# Minibinder variants against the acetylase RimI

The target is ribosomal protein S18 acetylase RimI from Rhodospirillales.

Target sequence: MPAGEGVRIAIRSARSADSERCAEIFLHGRRQAFSWQPADRFGLDDYYDCVREDSVLVAEADGTVVGFVSLDPQAGVIHNLFIDPGWHKRGIGSALLREALALLRGGPHPVELACAARNAAARAFYERNGWTPVSTPSDQPDALVLYRLSRAG

Starting minibinder: GRRYTEEELKEILREVIAEDGVLRGVRHFIFLLVLRYGGDVHEIVEADGARIEIIAEHVGPNFYRVKARYRDPSGKVHNYKMQFTAI

Co-folded model of the target and the binder:
Amino acid sequence: MPAGEGVRIAIRSARSADSERCAEIFLHGRRQAFSWQPADRFGLDDYYDCVREDSVLVAEADGTVVGFVSLDPQAGVIHNLFIDPGWHKRGIGSALLREALALLRGGPHPVELACAARNAAARAFYERNGWTPVSTPSDQPDALVLYRLSRAG
Amino acid sequence: GRRYTEEELKEILREVIAEDGVLRGVRHFIFLLVLRYGGDVHEIVEADGARIEIIAEHVGPNFYRVKARYRDPSGKVHNYKMQFTAI
């Protein structure tokens, strides 16, 4: 897994001991990604509520958890993908996404995710990774765009 | 955005009825409503012997709390809950 020079990245299932670190990544990642919202709209406990029924994979860089993806394999949906901001642009998001898609392979329907319309960096990331937008976002502040994986590949 | 008409909602429900994966069909219906309405959702739809109620509360930035109750044409009830965030 590429992550930058000299750093090893491993993707694995989350363990209960990872939860506090994942919650921190979720909190800070959302505050950064949704910086037009008041920071106090995001709480540390949001992670536990948002992934409660999900499968979760984590990315480790030299033994430290630096990102996660959460998904519902029965429904073919990726719910969350967040990387520690200090670890962006090192292929970690793509690696997590690839492993999540492997868990979703058996589903009969296209894999989907929802992305904030205003999160231009995330949208560019998904489009580079083969996802296509399948809805037109409204002009509302919290508008979402639905993405589908455009290739069975 | 513009709300779905009753006939549009029935057409979407018919697609849910035709789906192999009931949960995936219901989740897709939820996405369509959330994306179109951009806020709170409360829809009750009946078509072809099925009934669905979807309630989505916009609880924070890109964050929805969702409940759905779907009775399929055979009469079996499927309850669905999730908290839904954008990535």

Nothing here has been measured at the bench; all structures and all changes in binding are computed predictions.

## Round 1

Two substitutions enter the starting binder, which is the first reference: Gly1 to Leu and Arg27 to Leu. Gly1 grazes target Gln140, while Arg27, in helix 2, rests on target Ala75 and Val77.

The result is a predicted loss. The variant cannot be placed on the target with confidence, and this round alone does not separate the two effects.

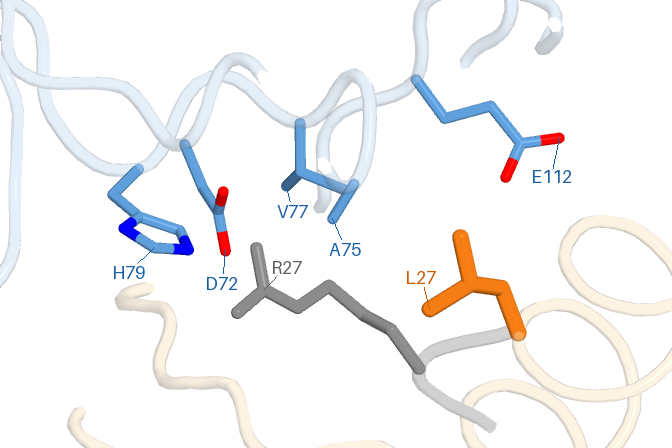
Arg27 to Leu near target Ala75, Val77 and Glu112, with the old side chain gray, the new one orange and target residues blue. Each close-up shows one of several predicted models, with close polar atoms joined by dashes; a bond that most other predictions lack is treated as absent in the text.

## Round 2

Binder His28 to Glu changes a helix 2 residue that hydrogen-bonds to target Arg148.

Predicted binding is about level, and the reference stays. Glu28 forms a salt bridge with Arg148, while binder Arg24 loses its hydrogen bond to the backbone of target His109. Trading one polar contact for another may bring little net benefit.

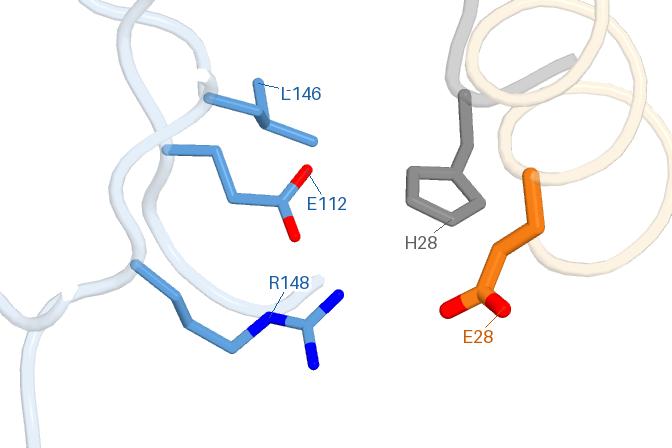
His28 to Glu beside target Glu112, Leu146 and Arg148.

## Round 3

Binder Arg27 to Leu now comes alone, replacing the side chain that lies against target Ala75 and Val77.

Again a loss is predicted, with no reliable placement of the binder. This substitution could therefore account for round 1. Leucine is hydrophobic like those neighbors, so the missing feature is probably arginine's reach or charge.

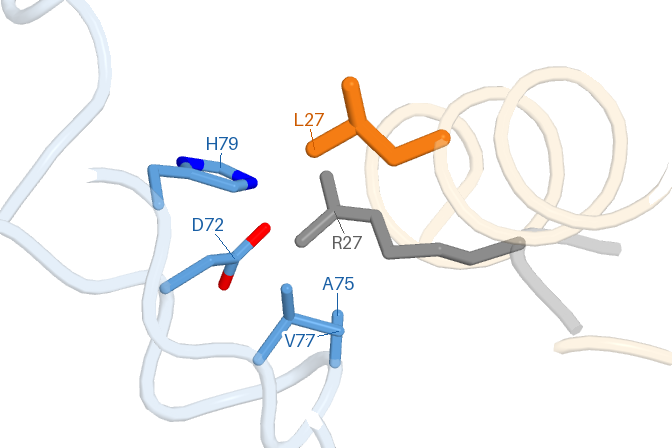
Arg27 to Leu with target Asp72, Ala75, Val77 and His79.

## Round 4

The binder takes Phe31 to Arg in helix 2 and Gln83 to Glu in strand 4. Phe31 sits against target Leu146, and Gln83 only brushes target Asp49 and Cys50.

The pair gives a predicted loss, and the binding geometry becomes uncertain. A charge beside Leu146 or an acid near Asp49 could each be unfavorable, but neither is isolated here.

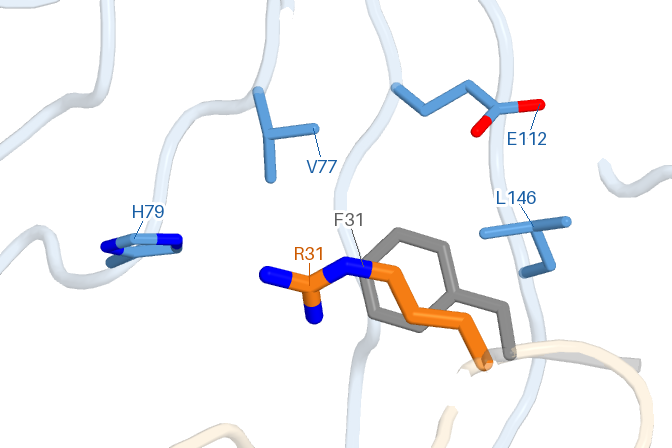
Phe31 to Arg, overlaid on the reference pose, near target Val77, Glu112 and Leu146.

## Round 5

Binder Leu35 to Asp puts a short acidic side chain into helix 2, where leucine leans on target Leu144.

A large predicted gain makes this variant the reference. Asp35 hydrogen-bonds to the backbones of target Ser138 and Leu144 and to the Ser138 side chain, while its own backbone bonds to Ser138 and Gln140. This target loop appears to offer polar groups that a carboxylate can satisfy and leucine cannot. That seems to outweigh the contacts lost between binder Thr85 and target Asn80, and binder Ala86 and target Ala116.

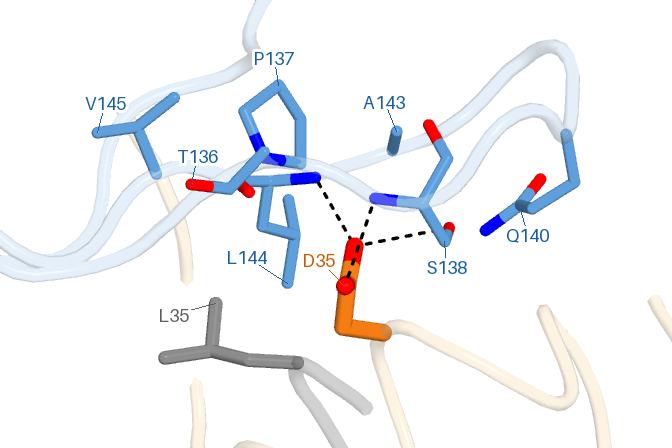
Leu35 to Asp among target Ser138, Gln140 and Leu144.

## Round 6

Next is binder Phe31 to Gln. In the current reference, the ring nestles against target Ser135, Leu144, Val145 and Leu146.

The predicted loss is large. Gln31 only skims those residues, and binder Asp35 loses its backbone bond to target Gln140. A polar amide is probably a poor replacement for a broad ring on this mostly hydrophobic patch.

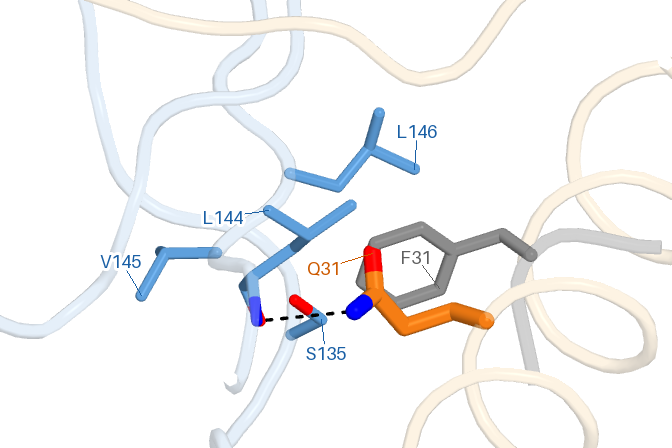
Phe31 to Gln facing target Ser135, Leu144, Val145 and Leu146.

## Round 7

This round combines His58 to Asp with Gln83 to Ser in the binder. His58, in strand 2, has no consistent target contact, whereas Gln83 rests on target Cys50.

Together they bring a predicted loss. Asp58 also lacks a steady partner, and Ser83 meets target His79 through packing and a backbone hydrogen bond. Among other shifts, binder Thr85 loses its bond to the His79 backbone and binder Phe63 leaves target Asp49. With contacts both made and broken, the cause is unclear.

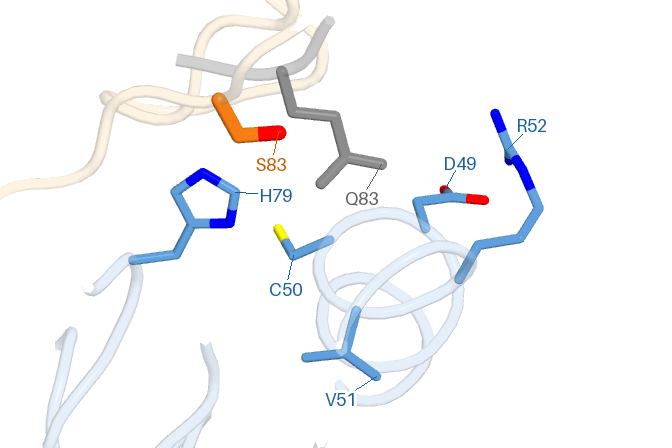
Gln83 to Ser near target Cys50, Arg52 and His79.

## Round 8

Both substitutions lie in binder helix 2: Arg24 to Lys and Asp35 to Ser. Arg24 bonds to the backbone of target Pro110 and forms a salt bridge with target Glu112. Asp35 holds target Ser138, Gln140 and Leu144.

The variant shows a large predicted loss. Lys24 preserves both of those arginine interactions, but Ser35 retains only a backbone bond to Ser138. The thinner network at position 35 is the likelier cause, though the pairing leaves that open.

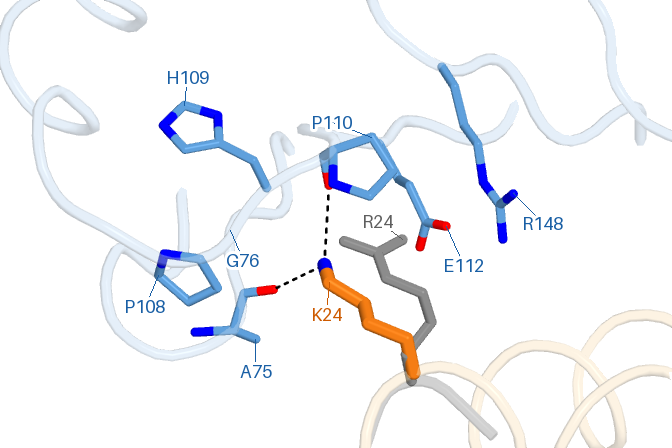
Arg24 to Lys beside target Ala75, Pro108, Pro110 and Glu112.

## Round 9

Binder Phe31 to Met puts a flexible hydrophobic chain in place of the ring covering target Ser135 and Leu144 through Leu146.

This is a predicted loss, though a smaller one than with glutamine. Met31 keeps Ser135 and Leu146 but gives up Leu144 and Val145. Hydrophobicity seems to meet only part of the need, with breadth of coverage also mattering.

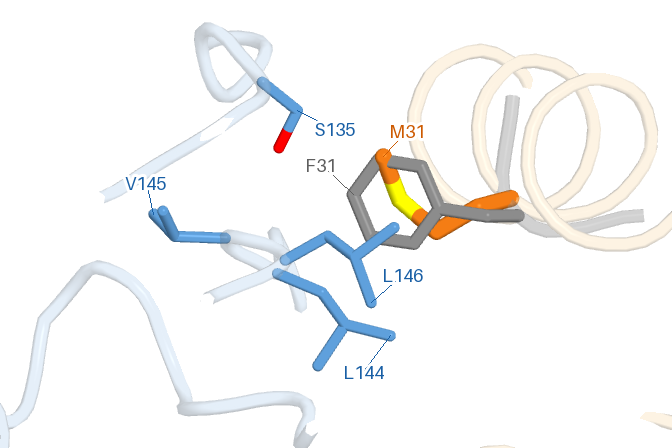
Phe31 to Met with target Ser135, Leu144, Val145 and Leu146.

## Round 10

Binder Phe31 to Glu places an acid where the ring meets the same target patch, around Leu144 and Leu146.

A large loss is predicted. No dependable arrangement of the complex emerges, so new contacts cannot be read. Stripping water from a carboxylate beside hydrophobic residues is plausibly costly, on top of losing the ring.

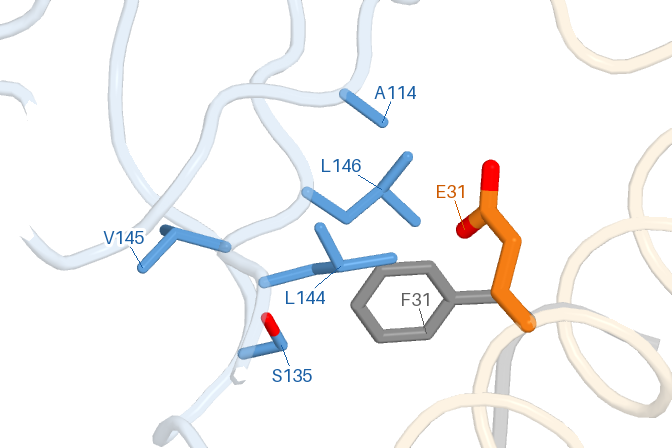
Phe31 to Glu, overlaid on the reference pose, near target Ser135, Leu144 and Leu146.

## Round 11

Binder Asp35 to Ser is made by itself, shortening the residue bonded to target Ser138, Gln140 and Leu144.

It produces a large predicted loss, enough to explain round 8 without the lysine. Ser35 hydrogen-bonds to target Ser135 and the Leu144 backbone, but the links to Ser138 and Gln140 are gone. A lone hydroxyl apparently cannot stand in for the charged, branched carboxylate.

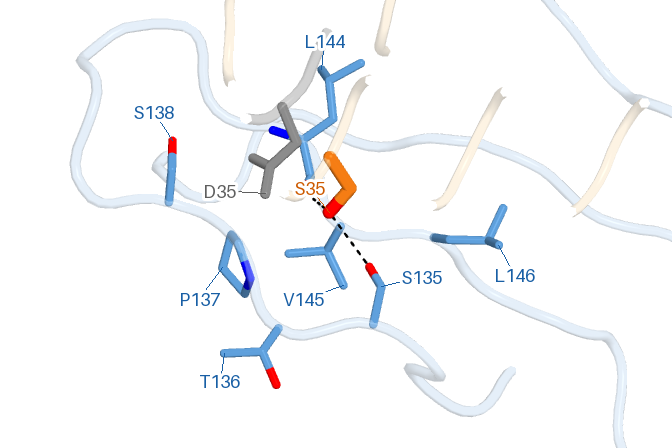
Asp35 to Ser among target Ser135, Ser138 and Leu144.

## Round 12

In binder strand 3, the substitution is Arg65 to Tyr. The arginine forms a salt bridge with target Asp49 but also lies near the positive charge of target Arg52.

Predicted binding is essentially unchanged, so Arg65 stays. Tyr65 hydrogen-bonds to Arg52 and the Asp49 backbone. These bonds and the relief of repulsion may roughly repay the lost salt bridge.

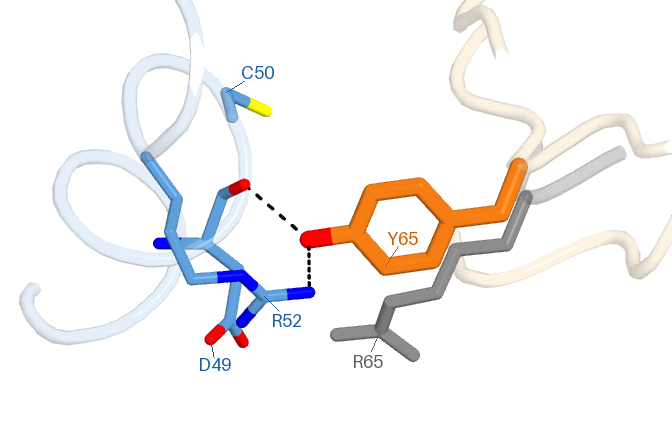
Arg65 to Tyr beside target Asp49, Cys50 and Arg52.

## Round 13

Binder Gln83 to Lys lengthens the strand 4 side chain that touches target Cys50 and gives it a positive charge.

The outcome is a predicted gain, and Lys83 joins Asp35 in the reference. The lysine forms a salt bridge with target Asp54, hydrogen-bonds to the backbones of target Cys50 and Arg52, and lies along Cys50 and target His79. Its amine likely suits this cluster of oxygen atoms, an advantage that neither the glutamate nor the serine tried earlier could offer.

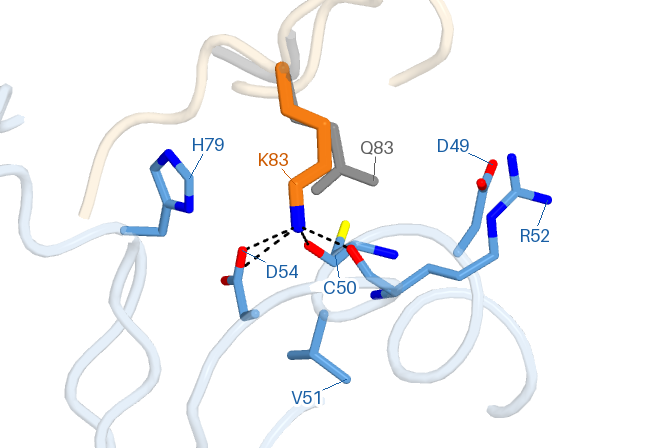
Gln83 to Lys with target Cys50, Arg52, Asp54 and His79.

## Round 14

Two binder aromatics change: Phe31 to Trp and Phe63 to Arg. Phe31 covers target Ser135 and Leu144 through Leu146, and Phe63, in strand 3, lies on target Asp49 and Cys50.

The combination suffers a large predicted loss. Trp31 keeps the same partners, although binder Asp35 loses its packing against Leu144 and binder Phe84 leaves target Ala114. Arg63 pairs with Asp49 but approaches the like charge of target Arg30. Either the bulkier ring or the repulsion could be responsible.

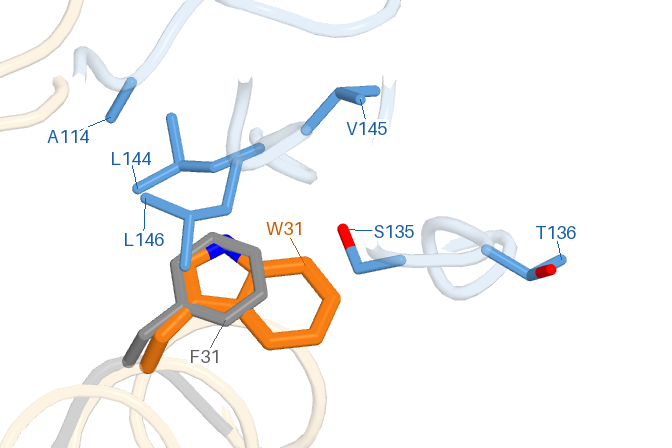
Phe31 to Trp near target Ala114, Ser135, Leu144 and Leu146.

## Round 15

The binder receives Asn62 to Phe in a loop and Ile87 to Ala at its C-terminus. Asn62 touches target Phe34. Ile87 contacts target His79, Asn80 and Tyr126, and pairs its backbone with those of target Ala114 and Ala116.

The predicted gain is large, and both substitutions pass into the reference. Phe62 settles among target Phe34, Trp36, Gln37, Phe42, Ala116 and Asp142, with a backbone bond to Asp142. Ala87 touches target Asn80 and Leu113 and makes backbone bonds with His79 and Ala114. Farther off, binder Asp20 gains a salt bridge with target Arg148. The new ring may fill an aromatic pocket while the smaller terminus seats more easily, but their shares cannot be separated.

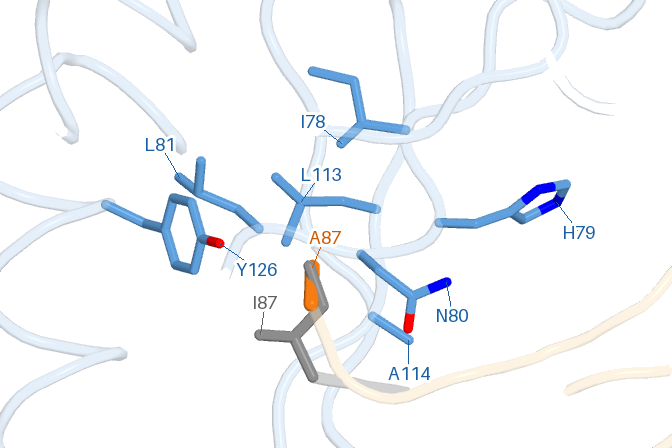
Ile87 to Ala among target His79, Asn80, Leu113, Ala114 and Tyr126.

## Round 16

Binder Arg24 to Tyr replaces a side chain that now bonds to the backbones of target Ala75, Gly76 and Pro110 and forms a salt bridge with target Glu112.

A predicted loss leaves the reference in place. Tyr24 bonds to the backbones of target His109 and Pro110 but offers Glu112 no charge, and the bridge from binder Asp20 to target Arg148 also disappears. The site probably prefers a positive group that can donate several hydrogen bonds.

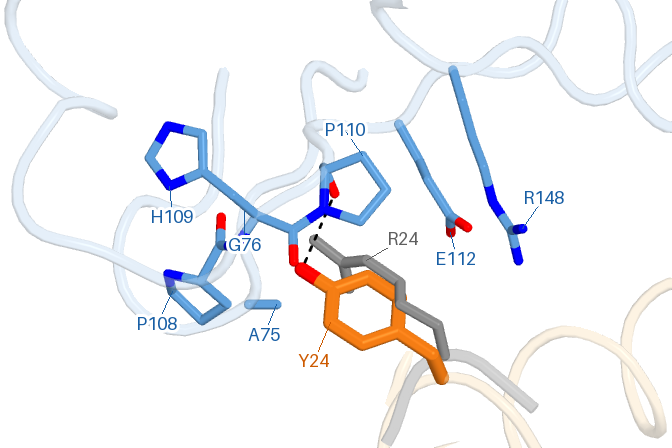
Arg24 to Tyr beside target Ala75, Gly76, His109, Pro110 and Glu112.

## The best design and what the predictions favor

The best design is the round 15 variant, carrying Leu35 to Asp, Asn62 to Phe, Gln83 to Lys and Ile87 to Ala. It shows a large predicted gain over the start, and its interface is modelled with confidence.

Final sequence: GRRYTEEELKEILREVIAEDGVLRGVRHFIFLLVDRYGGDVHEIVEADGARIEIIAEHVGPFFYRVKARYRDPSGKVHNYKMKFTAA

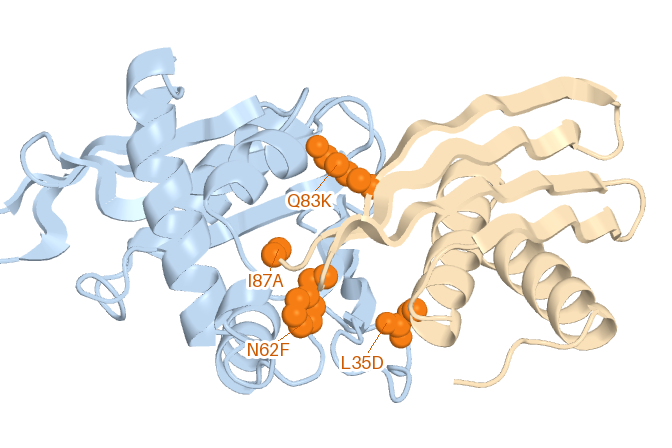
The whole final complex, with the target pale blue, the binder pale orange and side chains that differ from the start as orange spheres.

Along binder helix 2, the predictions favor aspartate at position 35, bonding to the target loop around Ser138, and phenylalanine at 31, covering target Leu144 through Leu146. They also favor arginine at binder positions 24 and 27, both of which pair with target Glu112 in the final model.

On the binder's strands and loops, they favor lysine at 83, reaching target Asp54 and nearby backbone oxygens. Phenylalanine at 62, against target Phe34, Trp36 and Phe42, and alanine at 87, with its backbone bonded to target strands, are supported only as a pair. Binder positions 28 and 65 look more tolerant, accepting glutamate and tyrosine respectively with little predicted change.

The binder choices to avoid, by these predictions, are glutamine, glutamate or even methionine at 31, leucine or serine at 35, tyrosine at 24 and leucine at 27. Tryptophan at 31 with arginine at 63 is disfavored as a combination. Overall, the modelled target prefers phenyl rings on its hydrophobic patches and charged side chains that can also hydrogen-bond to its exposed backbone.